The starting design is an 83-residue minibinder that lays one strand alongside a strand of its target, a bacterial lactoylglutathione lyase, with a helix resting next to the pair.

Target sequence: MSRQNDDRDFQTVAGLSHAAIRTRNIQDSILYYTDVLGLREAFRMYREDGSIGTVYLFLARGQYLELFPDGTREKNAGPDVIGVCHLCLMTKDIRRSYDAVKAAGGPLDSEIRRGNSKCWMFWTHDPDGTEIEVMEMPPESLQAQADKRLENDERQEGKTCSDP

Starting binder: SRPSARELLQMALDLKEEAGLDVPEIFIMTDHAPENIPDDGIAKVALRELKAIASRAAGNPKVSAKAQALIKATEERLEELAQ

Here is the predicted structure of the unmutated complex.
């Protein structure tokens, strides 16, 4: 039995499970993500003193946004700051998402645009200024085309790309 | 007799559902087994949930009244537990 064949086929990480955001006021952030962006809260953890320790918001199967309370210090801002630049959240209907954010009174930092990757998108931001890209991925987009190729490659190797 | 801390938390979650709000799972970060979590911690969690319901249901007088009554009961339980 050769262990090296198993090692060659092993993918050390698979998928994005969650991103975590430290928030200034976790209640404001919860309301933004649930009431403006329409996410559902999956679960939360309280500390024994009754304060919120963390909140998980559902994005998709196996994918979450985690919120931490009690942020007090700002990161440097600007387009050339090294690090995570934004969160990109998917929608199946960019116009309906845009209209929903507007109807909820959420910020709209751009109109609906077509990106260089042939996706449709607009920008918004959370209460702490986290840049949020809302994106629709049509079949001709570069990401959708890459999904087809890369999912087909995994299927040829006996893997399923959708099984969490 | 008056509701226990655990009963108050359950009543808060029931009211949340009645209000049409999401009722996510909640956990308490603790070294205790679930049945041994101190009652004052549970009551504090219930109180936070009830205050959030009251804030979100300000336009619903029936839910708001129930939330305020449960807040009072939870605060009384916490006062008893502090003795």
């Amino acid at each position: 039995m050769s262990r090296q064949n198993d090692d060659r086929d092993f993918q050390t990480v698979a998928g994005l499970s969650h991103a975590a955001i430290r928030t200034r006021n976790i209640q404001d952030s919860i309301l933004y993500y649930t009431d403006v962006l329409g996410l559902r809260e999956a679960f939360r953890m309280y500390r024994e003193d009754g304060s919120i320790g963390t909140v998980y918001l559902f994005l998709a199967r196996g994918q979450y946004l985690e919120l931490f309370p009690d942020g007090t210090r700002e990161k440097n801002a600007g387009p050339d700051v090294i690090g995570v630049c934004h969160l990109c959240l998917m929608t199946k209907d960019i116009r309906r998402s845009y209209d929903a954010v507007k109807a909820a009174g959420g910020p709209l930092d751009s109109e609906i645009r077509r990106g260089n990757s042939k996706c449709w998108m607009f920008w918004t931001h959370d209460p702490d200024g986290t840049e949020i890209e809302v994106m629709e991925m049509p079949p001709e987009s570069l990401q959708a085309q890459a999904d087809k190729r890369l999912e087909n490659d995994e299927r040829q190797e006996g893997k399923t790309c959708s099984d969490p | 007799s008056r509701p226990s801390a655990r009963e108050l938390l359950q009543m808060a979650l029931d009211l949340k559902e009645e209000a049409g709000l999401d009722v996510p799972e909640i956990f308490i970060m603790t070294d205790h087994a679930p049945e041994n979590i101190p009652d004052d911690g549970i009551a504090k969690v219930a109180l936070r949930e009830l205050k959030a319901i009251a804030s979100r249901a300000a336009g619903n007088p029936k839910v708001s009244a129930k939330a305020q009554a449960l807040i009072k009961a939870t605060e009384e339980r916490l006062e008893e537990l502090a003795q």

Binder residues Glu25, Phe27 and Met29 make backbone hydrogen bonds with target Arg44 and Tyr46. The binder's second helix meets those same two target side chains, and loops at either end of the strand reach target Arg40 and Glu48. All structures and binding effects here are computed predictions, not measurements. Each mutant is compared with the parent sequence, meaning the best design so far.

## Mutant 1: M29Y

Predicted status of M29Y: affinity greatly diminished versus the parent sequence. Binder Met29 sits just past the strand, nestling against target Met45 and Tyr46. The mutant has no reliable docked position, perhaps because a rigid ring cannot fit where flexible methionine does.

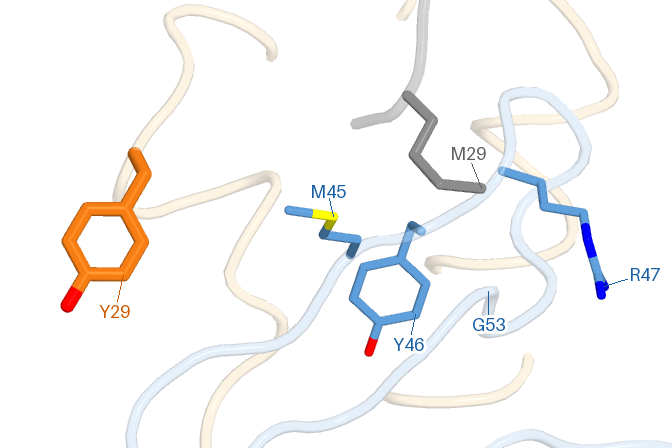
M29Y overlaid on the parent's pose, with the old side chain gray, the new one orange, and target Met45, Tyr46, Arg47 and Gly53 blue. Dashes in these pictures mark polar contacts in a single prediction; the text follows the consensus of the predictions, so the two can differ.

## Mutant 2: P24H and K44Y

With P24H and K44Y, we'd expect much weaker binding than the parent's. Binder Pro24 touches target Glu41 from a loop, while helical Lys44 lies against target Asp49. The mutant cannot be placed with confidence. Losing proline's stiffness or lysine's positive charge could matter, but the swaps can't be separated.

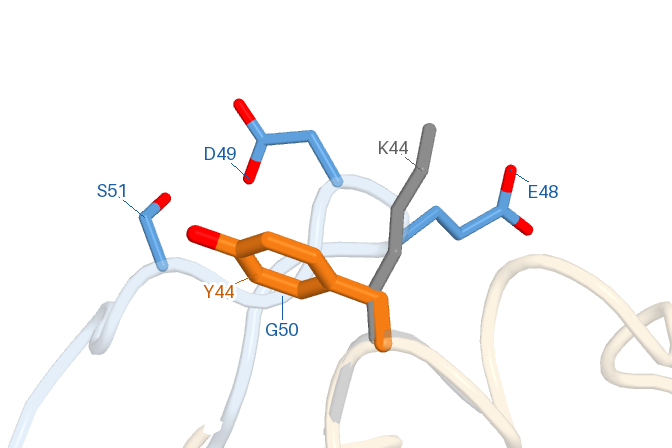
K44Y overlaid on the parent's pose, near target Glu48, Asp49, Gly50 and Ser51.

## Mutant 3: D22Q

Judged against the parent sequence, D22Q's modelled hold is far firmer. Binder loop residue Asp22 forms a salt bridge with target Arg40. Gln22 instead rests against target Thr34 and Arg40 and hydrogen-bonds to the backbone of Leu39 and Glu41. The longer, neutral amide apparently reaches partners worth more than the charge pair. This swap is carried forward.

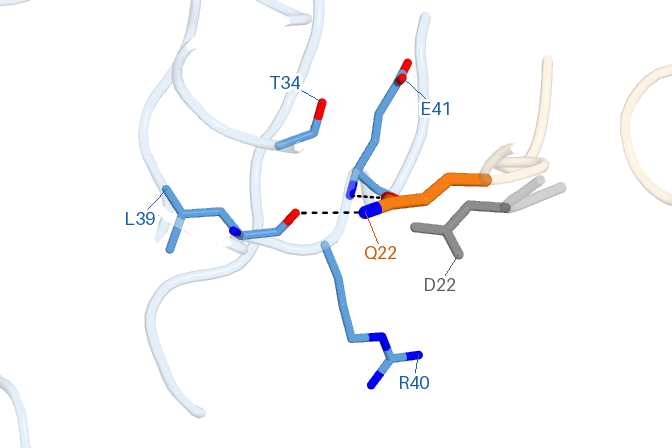
D22Q with target Thr34, Leu39, Arg40 and Glu41.

## Mutant 4: F27V

If the binder undergoes F27V, its complex is predicted to form less readily. The strand's backbone bonds survive, but Val27 touches target Met45 where Phe27 leans on target Phe43. A small, branched side chain probably covers this hydrophobic patch less well.

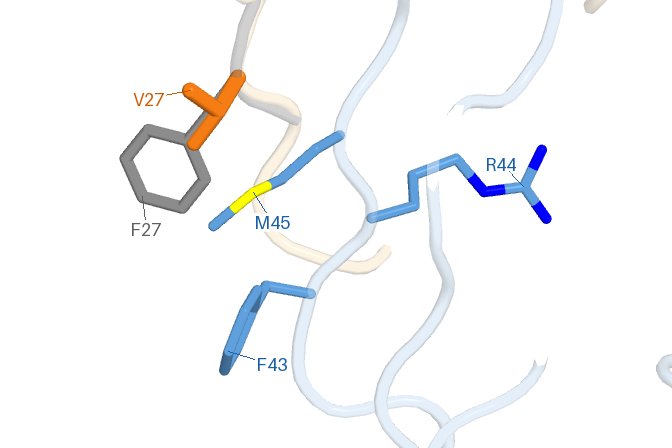
F27V with target Phe43, Arg44 and Met45.

## Mutant 5: E49I

It would seem that E49I leaves predicted affinity far lower. From the second helix, binder Glu49 forms a salt bridge with target Arg44 and a hydrogen bond with target Tyr46. Isoleucine can make neither, which may be why no dependable binding arrangement emerges.

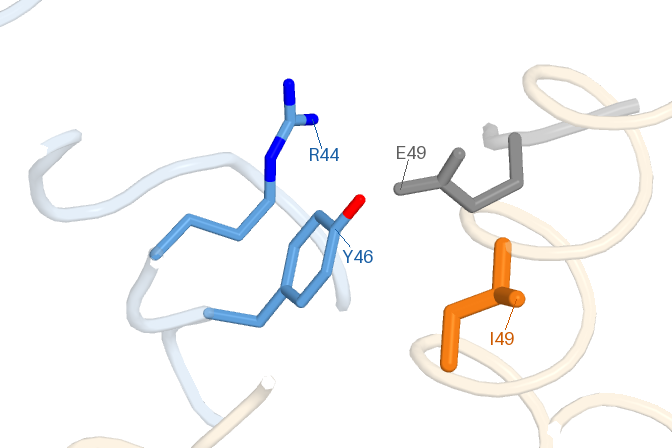
E49I with target Arg44 and Tyr46.

## Mutant 6: V45L

On this prediction, V45L would make binding much weaker. Both side chains touch target Tyr46 from the second helix, but with leucine, binder Glu49 stops packing against that ring. The extra carbon may disturb a closely fitted cluster.

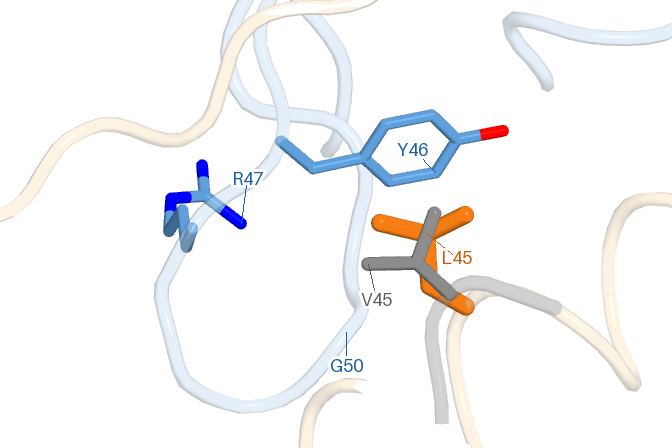
V45L with target Tyr46, Arg47 and Gly50.

## Mutant 7: A52L

Predicted status of A52L: affinity sharply diminished. Binder Ala52, also on the second helix, only grazes target Gln27, whereas leucine presses against it. That added contact doesn't explain the drop, though a greasy group may suit these polar surroundings poorly.

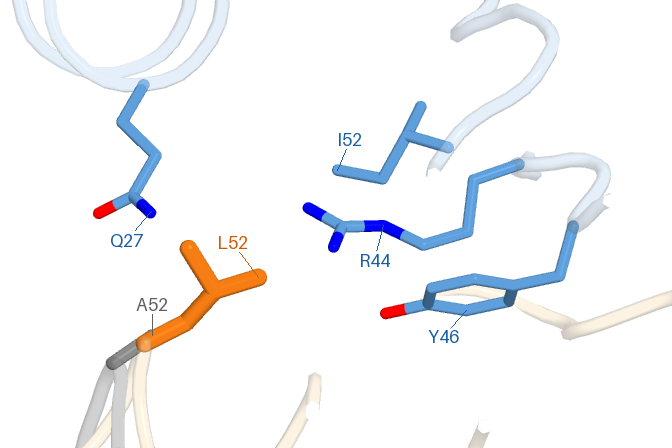
A52L with target Gln27, Arg44, Tyr46 and Ile52.

## Mutant 8: F27R

For F27R, we'd expect weaker binding than the parent's. Binder Arg27 preserves the strand pairing but gives up the contact with target Phe43. Arginine has plenty of length, so its charged tip is the likelier mismatch with this nonpolar surface.

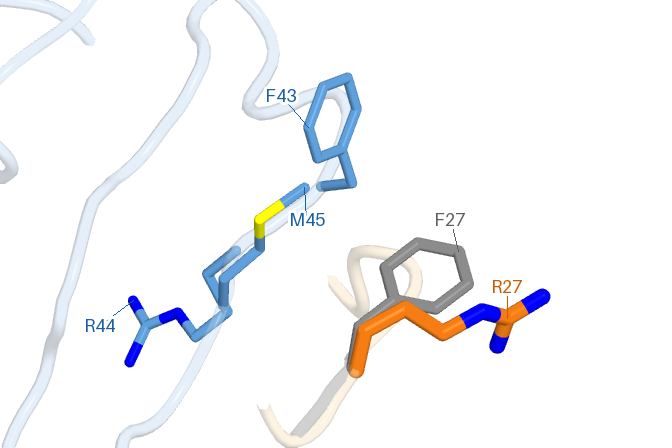
F27R with target Phe43, Arg44 and Met45.

## Mutant 9: I26A

Against the parent sequence, I26A's computed hold is far looser. Binder Ile26 spans target Arg44 and Tyr46 from the strand, while alanine reaches only Tyr46. Despite some new contacts elsewhere, binder Gln22 also loses target Thr34 and Leu39, suggesting that isoleucine's bulk helps seat the neighboring loop.

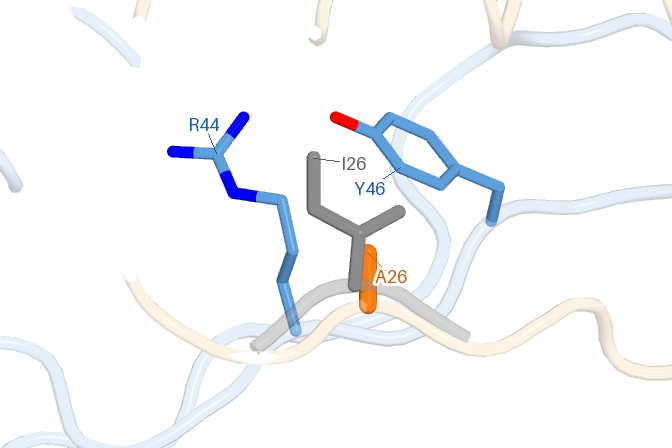
I26A with target Arg44 and Tyr46.

## Mutant 10: I28Q and E49K

With I28Q and E49K, the complex is expected to form much less readily. In the parent, binder Ile28 touches target Glu48, and Glu49 engages target Arg44 and Tyr46. The mutant finds no convincing placement. Lysine repelling Arg44 is a plausible cause, but I28Q may contribute.

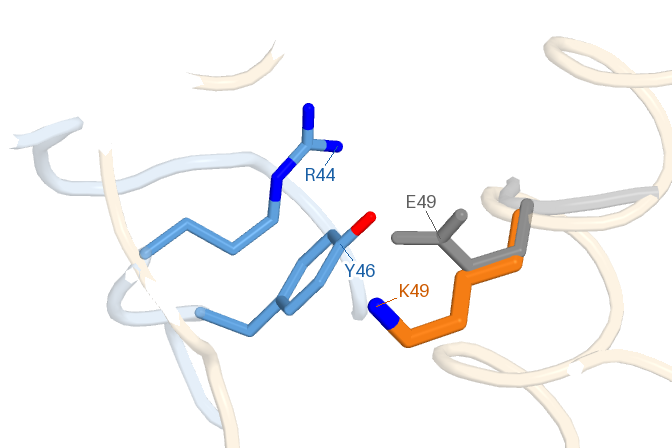
E49K overlaid on the parent's pose, beside target Arg44 and Tyr46.

## Mutant 11: Q22N

Q22N appears to leave predicted affinity lower. Of binder Gln22's contacts, asparagine keeps only the hydrogen bond to the target's Glu41 backbone. It is the same amide on a shorter arm, so reach seems to matter here.

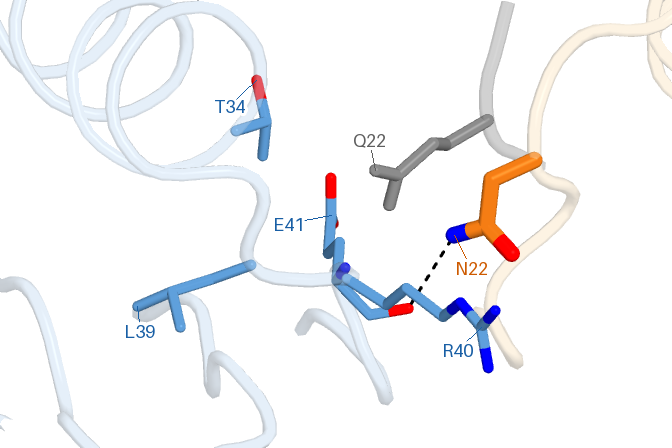
Q22N with target Thr34, Leu39, Arg40 and Glu41.

## Mutant 12: F27Y and R48S

On this prediction, F27Y with R48S would make binding stronger. Binder Tyr27 retains phenylalanine's backbone bonds and contact with target Phe43. On the helix, Arg48 lies against target Tyr46 and Ile52, while the smaller Ser48 hydrogen-bonds to the target's Gly50 backbone. Neither swap can be credited alone, and both join the parent sequence.

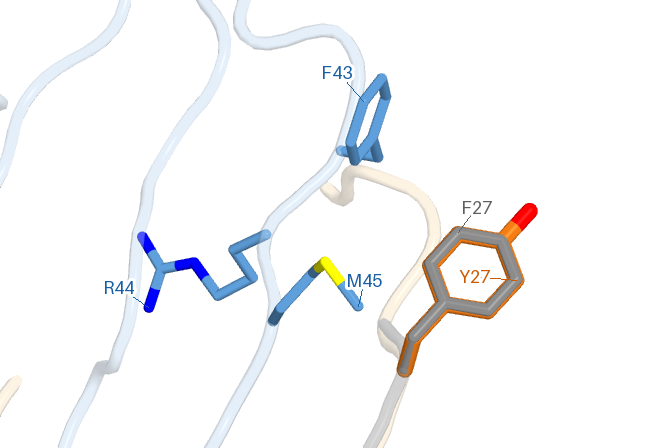
F27Y with target Phe43, Arg44 and Met45.

## Mutant 13: K16D

Predicted status of K16D: affinity greatly diminished. Lys16, on the binder's first helix, sits near the like-charged target Arg44, so reversing its charge looks helpful on paper. Yet Asp16 makes no lasting target contact. Binder Gln22 loses target Thr34 and Leu39, and Ile28 loses target Glu48, while Tyr27 and Met29 gain packing. The binder may be settling differently.

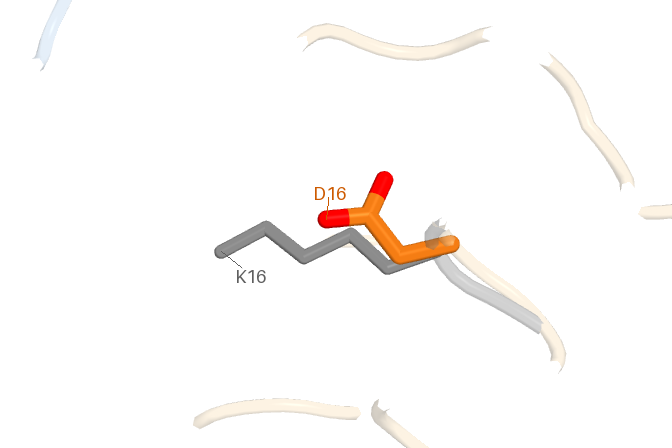
K16D, with the parent binder overlaid on the mutant's pose and no target residue near enough to draw.

## Mutant 14: A52E

For A52E, we'd expect stronger binding than the parent's. Where alanine scarcely reaches target Gln27, binder Glu52 lies against it, hydrogen-bonds to it and adds a salt bridge to target Arg44. Binder Arg56 trades its salt bridge with target Asp35 for a hydrogen bond to Gln27. Given leucine's result, polar complementarity probably counts for more than filling space. The swap is carried forward.

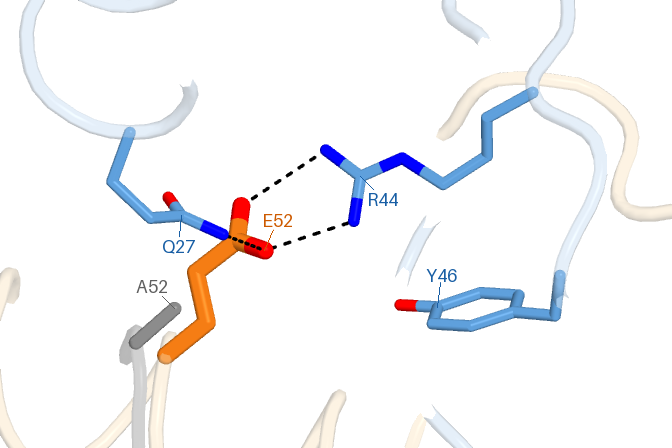
A52E with target Gln27, Arg44 and Tyr46.

## Mutant 15: E25D and Y27M

Judged against the parent sequence, the modelled hold with E25D and Y27M is about the same. Binder Asp25 keeps glutamate's backbone bonds to target Ala42 and Arg44 and its contact with Phe43. Met27 leaves target Phe43 but stays against Met45, with strand pairing intact. A ring may therefore be dispensable, at least alongside Asp25. Neither swap is kept.

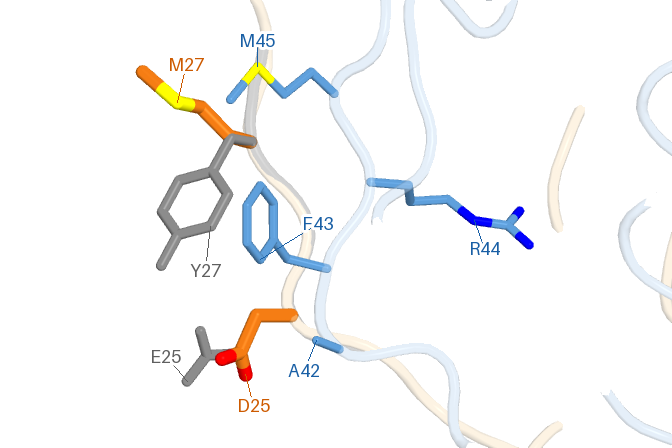
Y27M and E25D with target Ala42, Phe43, Arg44 and Met45.

## Mutant 16: D31Y

If the binder undergoes D31Y, its complex is predicted to form about as readily. Either side chain in this binder loop merely brushes target Glu48, so the position looks peripheral. The parent sequence stands.

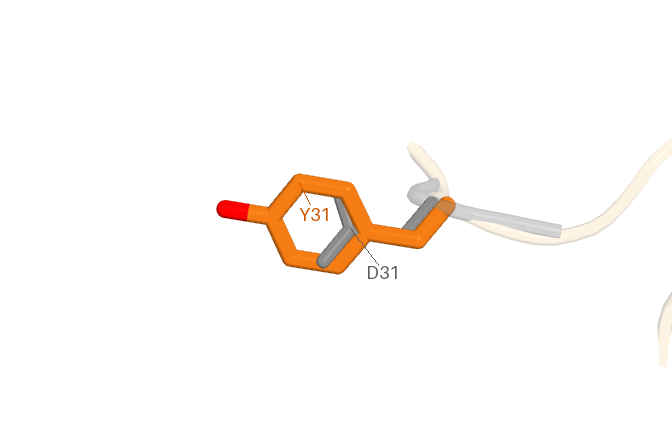
D31Y, with no target residue near enough to draw.

## What this target wants

The best design combines D22Q, F27Y, R48S and A52E, and is predicted to bind far better than the start.

Final binder: SRPSARELLQMALDLKEEAGLQVPEIYIMTDHAPENIPDDGIAKVALSELKEIASRAAGNPKVSAKAQALIKATEERLEELAQ

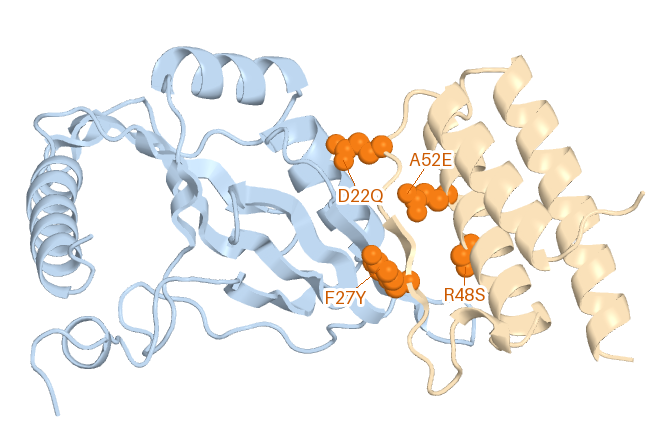
The final complex, with the target pale blue, the binder pale orange and side chains that differ from the start as orange spheres.

The predictions favor a binder strand paired with target Ala42 through Tyr46, carrying a bulky aliphatic Ile26 and a large, uncharged side chain at 27, followed by flexible Met29. In the preceding binder loop, they favor Gln22, an amide long enough to reach the target backbone at both Leu39 and Glu41.

On the binder's second helix, they favor compact Val45 against target Tyr46 and glutamates at 49 and 52 around target Arg44. Binder Ser48 is supported only together with Tyr27.

The changes to avoid in the binder are shorter side chains at 22 or 26, valine or arginine at 27, tyrosine at 29, leucine at 45, large hydrophobic groups at 49 or 52, and aspartate at 16, however attractive that charge reversal looks.